# Side-chain substitutions in a nanobody against a bacterial HMA domain

The target was an HMA domain-containing protein from a Pseudomonadota bacterium.

Target sequence: MRAVVIAISGMNNAAVARSVRSALELIRGVQDVEVRPQSAEAHVRFDPELVDDWQLCRAVQAVGCRGELRT

Starting nanobody, numbered sequentially like the target: QVQLQESGGGLVQPGGSLRLSCAASGLISSLNFMSWYRQAPGKERELVATTNAAETDIQYADSVKGRFTISRDNAKNTVSLQMNSLKPEDTAVYYCNLFNFALGQWTAYWGQGTQVTVSS

Predicted complex (target, then binder):
């Protein structure tokens, strides 16, 4: 298991935050998602054999946001 | 449920060019990303280039910017990587990747890889 923090641009309301959470939770290999709207972050635990950290950012992009990996 | 087939690898001299191709088959939605990764011996796999289906968000690793171009043919679900001005440090196994949203889930699929060797 790996954990990353994704800084998310464009997460301006609760509906978008729910969409980001859902997109990340719908990734095969993602175990836990915590979206923190106040800091514009998502904290994600995932199986690196099933999904890459760049692909987490792709799911965020698919809902109209931009994600950047911090750690 | 998805299979990827890479082609186009080989041996080339420094400064040369290669074009990699990858065809995807199976259940593929309009919501997907296709990418090229590479892995040199003893190193971690790294992203080389990625694009969304519409080719409106294309990203490259810094080490290949200006030399490599990713493109895709959505009618054939094919992604290509044009590799120009090749250097010995580009030597690696190159992997095609599809990140696809189907049946309510994002799933990553990987090809078996194609060897690119840049050597004089």
């Amino acid at each position: 298991m790996r954990a990353v923090v994704i800084a998310i641009s464009g997460m301006n309301n609760a509906a978008v935050a729910r969409s980001v959470r859902s997109a990340l939770e719908l990734i095969r290999g993602v175990q836990d998602v915590e979206v923190r709207p106040q800091s514009a972050e998502a904290h994600v635990r995932f199986d690196p054999e099933l999904v890459d950290d760049w692909q987490l950012c792709r799911a965020v992009q698919a809902v109209g946001c931009r994600g950047e990996l911090r750690t | 449920q998805v299979q990827l087939q890479e082609s186009g690898g080989g041996l080339v001299q420094p400064g040369g060019s290669l074009r990699l191709s990858c065809a995807a088959s199976g259940l593929i939605s309009s919501l997907n990303f296709m990418s090229w990764y590479r892995q040199a011996p003893g190193k971690e796999r790294e992203l080389v280039a990625t694009t969304n289906a519409a080719e409106t968000d294309i990203q490259y690793a810094d080490s290949v910017k200006g030399r490599f171009t990713i493109s895709r043919d959505n009618a054939k679900n094919t992604v290509s990587l044009q590799m120009n001005s090749l250097k010995p440090e580009d030597t690696a196994v190159y992997y095609c990747n599809l990140f696809n949203f189907a049946l309510g889930q994002w799933t990553a699929y990987w090809g078996q890889g194609t060897q690119v060797t840049v050597s004089s």

All structures and effects on binding described here were computed by a structure prediction model rather than measured.

## The aromatic residues of CDR3

The first variant changed the binder's phenylalanine 99 to proline and ranked far worse than the starting design, which served as the baseline. Phe99, in CDR3, had rested against the target's Ile27, Val51, Gln55 and Arg58, whereas the variant could not be placed reliably. Proline offers a much smaller surface and constrains the backbone, and either property could have been responsible.

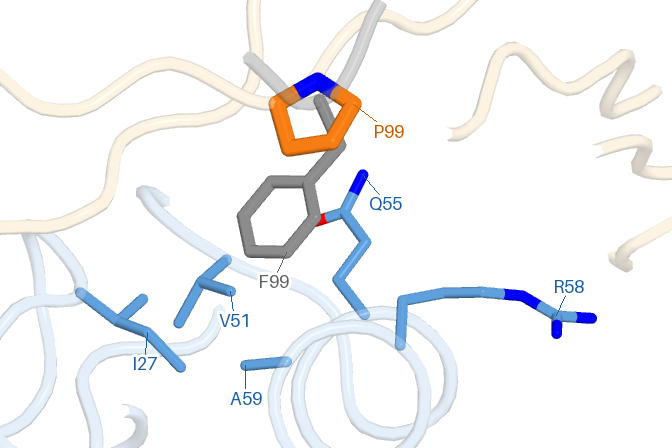
Phenylalanine 99 to proline, overlaid on the baseline pose near target Ile27, Val51, Gln55 and Arg58, with the old side chain gray, the new one orange and target residues blue. In every panel, a dashed line is a polar contact in that particular model; the discussion ignores those that don't recur across predictions.

Changing phenylalanine 99 to tyrosine was also predicted to weaken binding greatly, and left the binding geometry uncertain. Tyrosine keeps the ring and adds only a hydroxyl. The site beside target Ile27 and Val51 may therefore have lacked room for that group, or a polar partner for it.

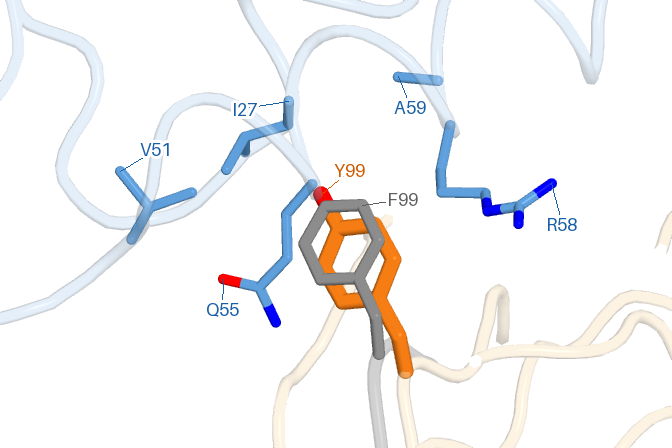
Phenylalanine 99 to tyrosine, with target Ile27, Val51, Gln55 and Arg58.

A variant combining threonine 50 to tyrosine with tryptophan 106 to methionine underperformed in silico, with no dependable placement. Thr50, in CDR2, had lain against target Arg58. Trp106, in CDR3, had covered target Ile27, Ala59 and Ala62 while its backbone hydrogen-bonded to the backbone of Leu26 and Arg28. Crowding at position 50 and loss of the broad indole were both plausible causes.

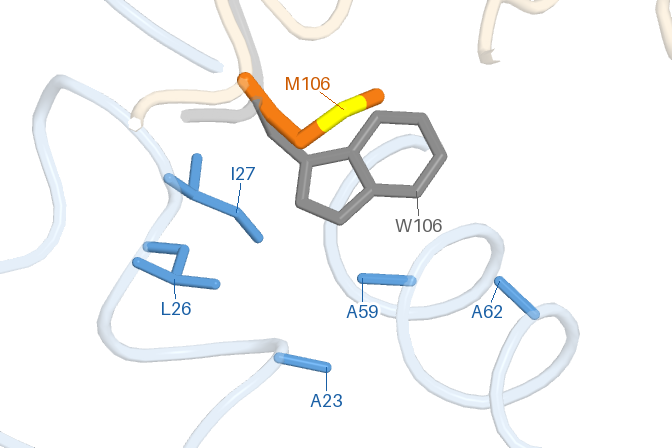
Tryptophan 106 to methionine, with target Leu26, Ile27, Ala59 and Ala62.

Phenylalanine 99 to isoleucine, together with tryptophan 106 to phenylalanine, ranked far worse. The model found no convincing arrangement for this variant. Both residues had contacted target Ile27 and both replacements were smaller but still hydrophobic, suggesting that hydrophobicity without the appropriate shape was insufficient.

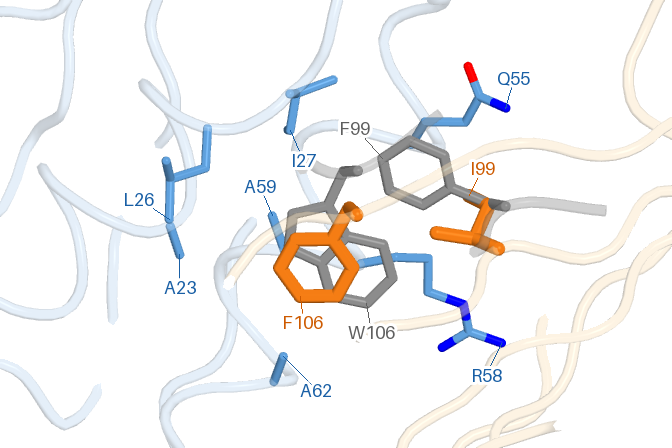
Tryptophan 106 to phenylalanine and phenylalanine 99 to isoleucine, around target Ile27, Gln55, Arg58 and Ala62.

Pairing threonine 50 to isoleucine with phenylalanine 99 to proline was predicted to weaken binding severely. Both original residues had touched target Arg58, but the new contacts could not be established. Since proline alone had produced a similar loss, little could be learned about Ile50.

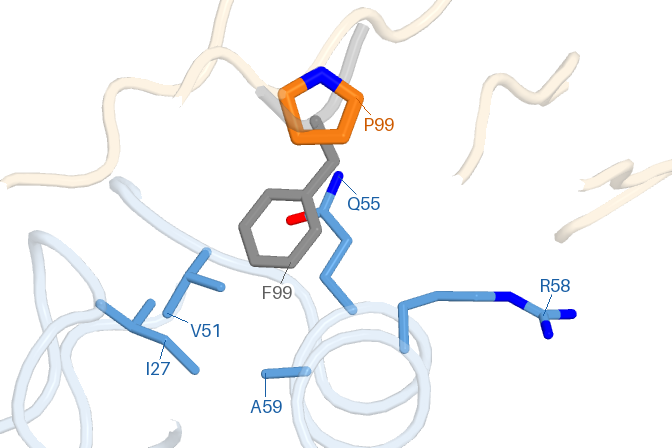
Phenylalanine 99 to proline, superposed on the baseline pose beside target Ile27, Val51, Gln55 and Arg58.

## CDR2, CDR3 and the helical face of the target

The substitution of aspartate 57 to glutamate, in CDR2, ranked better and became the new baseline. Asp57 had formed a salt bridge with target Arg58 and a hydrogen bond with Gln61, whereas Glu57 simply lay against Gln61. The extra methylene may have let the side chain settle more comfortably along the helix, although the contacts alone did not explain a gain that came with the loss of a salt bridge.

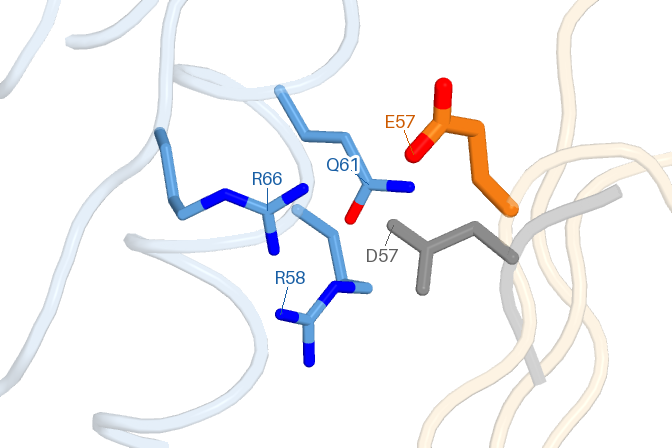
Aspartate 57 to glutamate, with target Arg58, Gln61 and Arg66.

On this background, phenylalanine 99 to tyrosine with glycine 104 to alanine underperformed by a wide margin. Gly104, in CDR3, had only grazed target Leu26, and the variant's position on the target was unresolved. The result resembled that of Tyr99 alone, so there was no need to invoke the added methyl group.

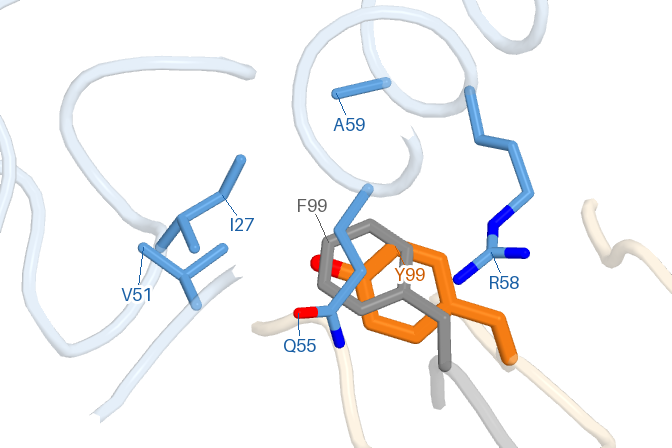
Phenylalanine 99 to tyrosine, shown among target Ile27, Val51, Gln55 and Arg58.

Asparagine 97 to tyrosine, combined with phenylalanine 99 to tyrosine, likewise ranked far worse and gave no trustworthy model of the complex. Asn97, at the base of CDR3, had hydrogen-bonded to target Gln55. A bulky ring might have disrupted that bond, but any such effect was obscured by the presence of Tyr99.

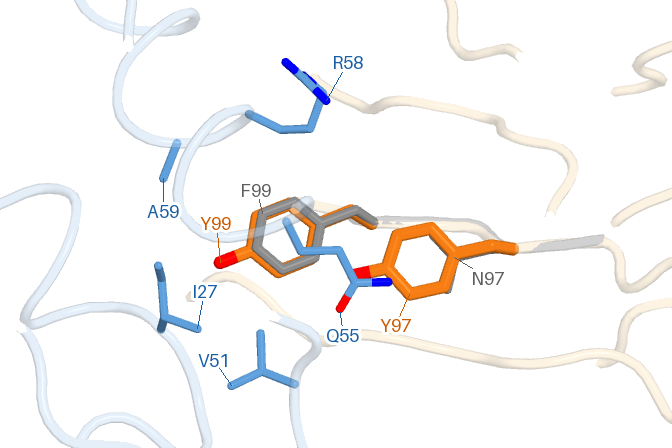
Phenylalanine 99 to tyrosine and asparagine 97 to tyrosine, overlaid on the baseline pose near target Val51, Gln55 and Arg58.

A large predicted weakening of binding followed glutamine 59 to asparagine with phenylalanine 101 to arginine. In the baseline, Gln59 of CDR2 had hydrogen-bonded to target Arg58, and Phe101 of CDR3 had rested on Leu26. The variant could not be positioned with confidence. The shorter amide may have fallen short of its partner, or the charged arginine may have been a poor match for leucine.

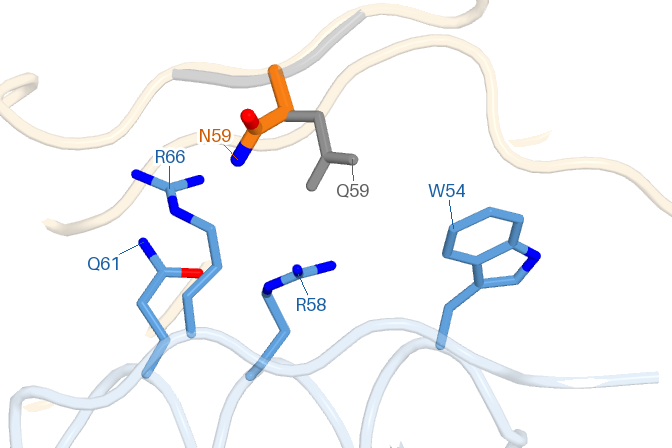
Glutamine 59 to asparagine, superposed on the baseline pose with target Trp54, Arg58 and Gln61.

The variant with phenylalanine 33 to leucine and glycine 104 to serine ranked worse. Leu33, in CDR1, retained the contacts of Phe33 with target Arg58, Gln61 and Ala62, while Ser104 brushed Leu26 and Arg28. The binder shifted, bringing its Leu31 against target Ala62 and allowing its Tyr37 and Thr50 to hydrogen-bond to Arg58 and Gln61, respectively. These additions did not compensate, perhaps because leucine covered the helix less well than a flat ring, although the serine could also have contributed.

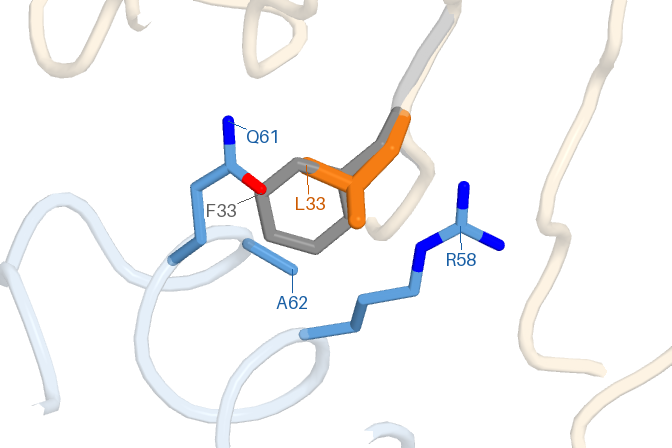
Phenylalanine 33 to leucine, with the baseline binder overlaid on the new pose beside target Arg58, Gln61 and Ala62.

## CDR3 and the surface around target Gln55

Glycine 104 to glutamine together with alanine 108 to serine outperformed the baseline in silico, and both substitutions were carried forward. Gln104, like the glycine, made only marginal contact with target Leu26. Ala108, late in CDR3, had just reached target Leu50 and Gln55, whereas Ser108 hydrogen-bonded to Gln55. A small hydroxyl suits a neighboring amide, making this bond the likelier source of the gain, although the substitutions were not tested separately.

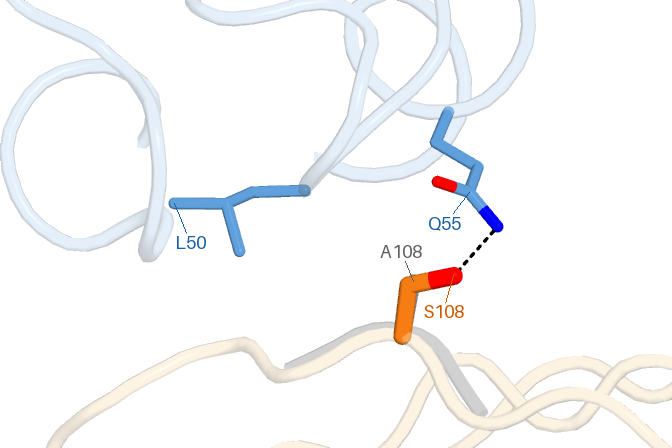
Alanine 108 to serine, with target Leu50 and Gln55.

Asparagine 97 to serine with phenylalanine 99 to leucine ranked far below this new baseline. Ser97 preserved the hydrogen bond to target Gln55. Leu99 still met Gln55 and Arg58 but no longer reached Ile27 or Val51. This pointed to the hydrophobic part of the site as the place where the phenyl ring mattered, without excluding a cost from the serine.

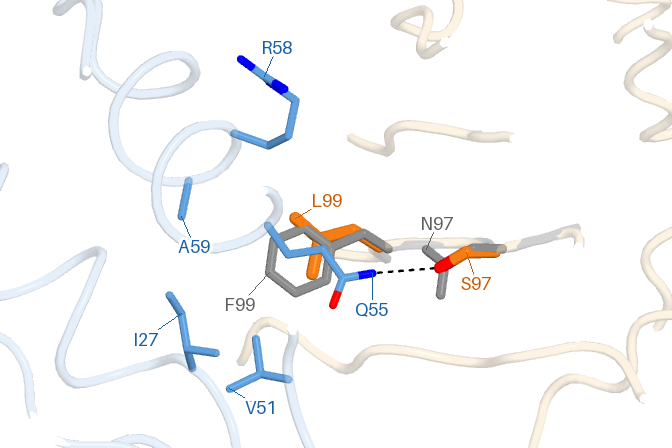
Phenylalanine 99 to leucine and asparagine 97 to serine, with target Ile27, Val51, Gln55 and Arg58.

Phenylalanine 99 to serine, accompanied by glutamine 104 to valine, was predicted to weaken binding sharply. The nanobody adopted a different orientation, with Ser99 against target Ala62 and away from all the former partners of Phe99. Val104 lay against target Ile27 and Arg28. The rearrangement was consistent with the phenyl ring having anchored the original pose.

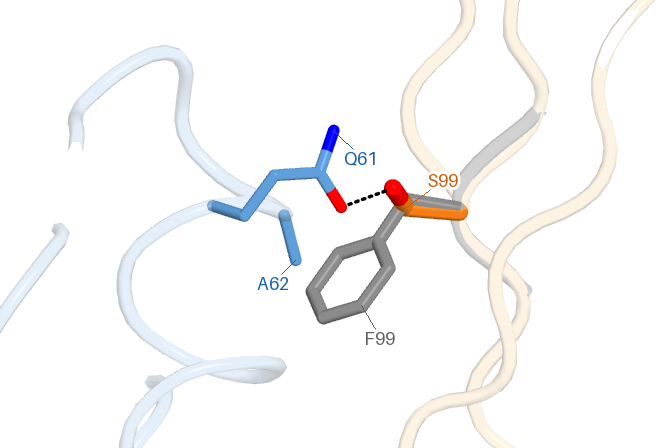
Phenylalanine 99 to serine, with the baseline binder superposed on the new pose near target Gln61 and Ala62.

## The edges of the interface

The combination of glutamate 55 to glycine and glutamine 105 to isoleucine ranked better and was adopted as the baseline. The binder's position 55, in CDR2, had no persistent target contact with either residue. In CDR3, Gln105 had lain against target Arg28, and Ile105 extended this contact to Ile27. A branched hydrocarbon suits both an isoleucine and the aliphatic stem of an arginine, which may explain the gain, although Gly55 could have acted indirectly on its own loop.

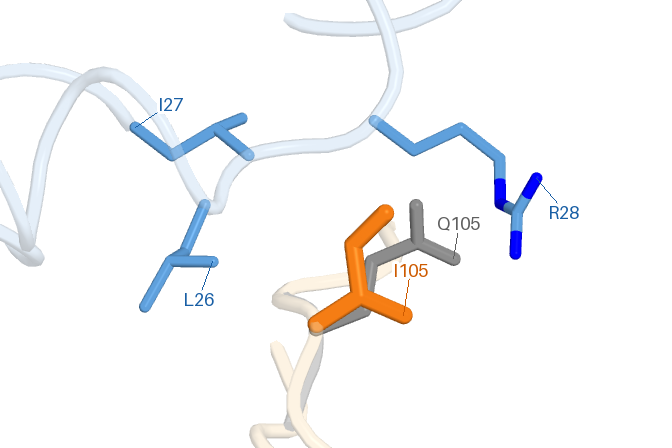
Glutamine 105 to isoleucine, with target Leu26, Ile27 and Arg28.

Changing glutamate 57 to histidine left the ranking essentially unchanged, and glutamate was retained. In this baseline, Glu57 both rested on target Gln61 and hydrogen-bonded to it. His57 did the same, although the binder's Thr50 lost contact with target Arg58. A negative charge thus appeared dispensable at this position.

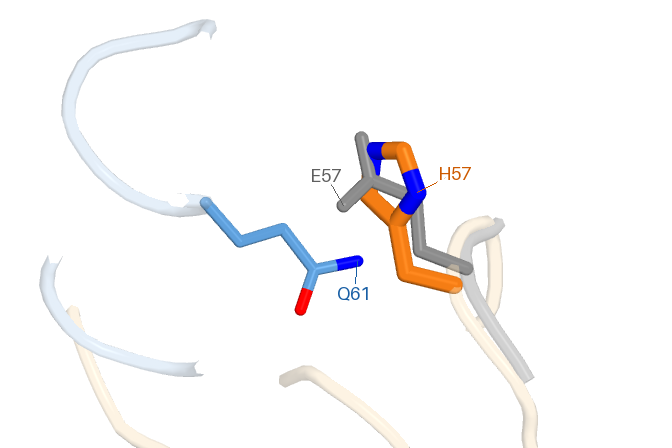
Glutamate 57 to histidine, beside target Gln61.

With isoleucine 105 to glutamate, the design underperformed heavily in silico. Glu105 remained against target Arg28 but formed no salt bridge with it, and the contact with Ile27 disappeared. Despite the nearby positive charge, this site seemed to favor nonpolar packing over a carboxylate that would be costly to remove from water.

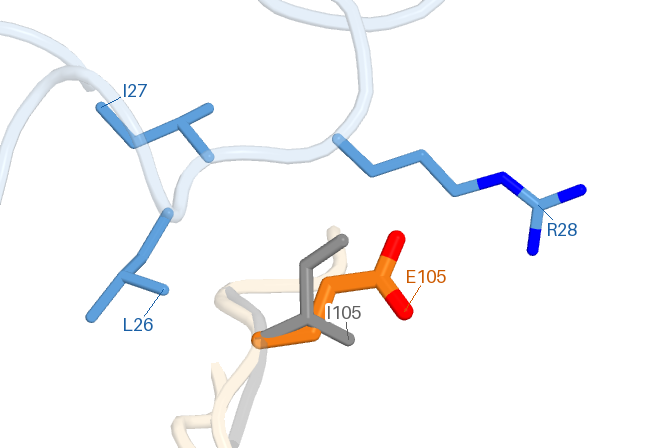
Isoleucine 105 to glutamate, with target Leu26, Ile27 and Arg28.

Serine 108 to glycine ranked far worse. The hydrogen bond to target Gln55 gave way to a faint contact, and the binder's Phe99 no longer reached target Val51. Removing the side chain may have both eliminated a polar link and loosened CDR3, disturbing the seating of the ring.

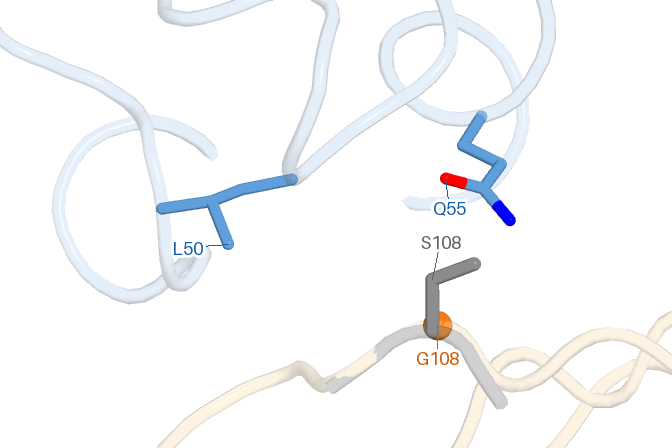
Serine 108 to glycine, with target Leu50 and Gln55.

Phenylalanine 101 to tryptophan was predicted to weaken binding. The indole rested on target Leu26, as the phenyl ring had, and found no additional partner. Elsewhere, the framework residue Tyr37 lost its contact with target Trp54, suggesting that the larger ring had subtly altered the fit of the binder.

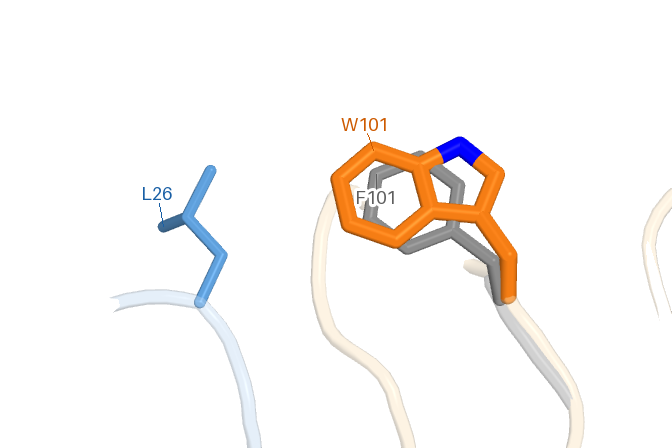
Phenylalanine 101 to tryptophan, against target Leu26.

The substitution of glutamate 57 to asparagine ranked far worse. Asn57 left target Gln61 and hydrogen-bonded to Ser19 instead. The binder's Thr50 also separated from target Arg58, but this had occurred without penalty in the histidine variant. Loss of the Gln61 contact was therefore the more plausible cause, perhaps because the shorter side chain fitted less well along the helix.

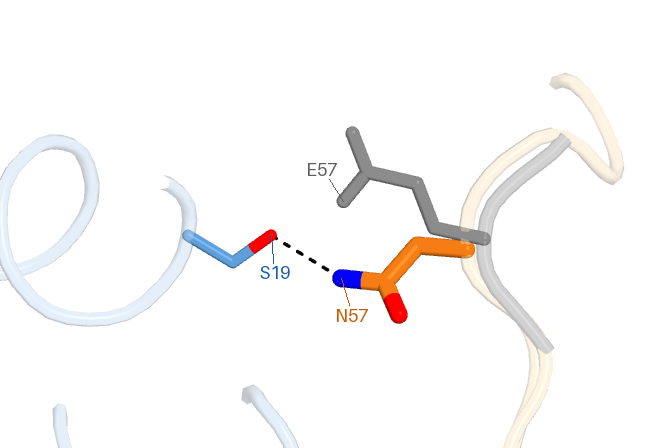
Glutamate 57 to asparagine, with the baseline binder overlaid on the new pose near target Ser19.

## Requirements of the binding site

The best design overall carried glutamate 55 to glycine, aspartate 57 to glutamate, glycine 104 to glutamine, glutamine 105 to isoleucine and alanine 108 to serine. It ranked far better than the starting nanobody, and its interface was predicted with confidence.

Final sequence: QVQLQESGGGLVQPGGSLRLSCAASGLISSLNFMSWYRQAPGKERELVATTNAAGTEIQYADSVKGRFTISRDNAKNTVSLQMNSLKPEDTAVYYCNLFNFALQIWTSYWGQGTQVTVSS

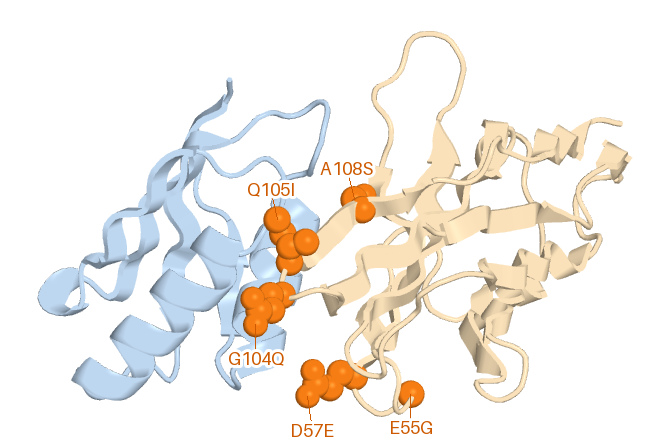
The final complex, with the target pale blue, the binder pale orange and the side chains that differ from the start as orange spheres.

The predictions favored a hydrophobic CDR3 surface centered on target Ile27. Phe99 was its best-supported element, spanning target Ile27, Val51, Gln55 and Arg58, and every variant that replaced it ranked far worse. Beside it, nonpolar Ile105 suited target Ile27 and Arg28, and Phe101 suited Leu26. Trp106 combined broad packing with backbone hydrogen bonds to the target, although it was never replaced on its own.

Around this core, the predictions favored compact hydrogen-bonding residues facing target Gln55, namely Ser108 and Asn97, and a polar residue at binder position 57 able to lie along target Gln61, either glutamate or histidine. The binder's Phe33, Thr50 and Gln59 met target Arg58 but were changed only in combination, so their individual requirements remained uncertain. In the framework, Tyr37 contacted target Asp52 and Trp54, and Leu47 contacted Trp54; neither was varied.

The predictions argued against altering the ring at binder position 99, even by a hydroxyl, and against enlarging the ring at 101, placing a carboxylate at 105, removing the side chain at 108 or using the shorter asparagine at 57.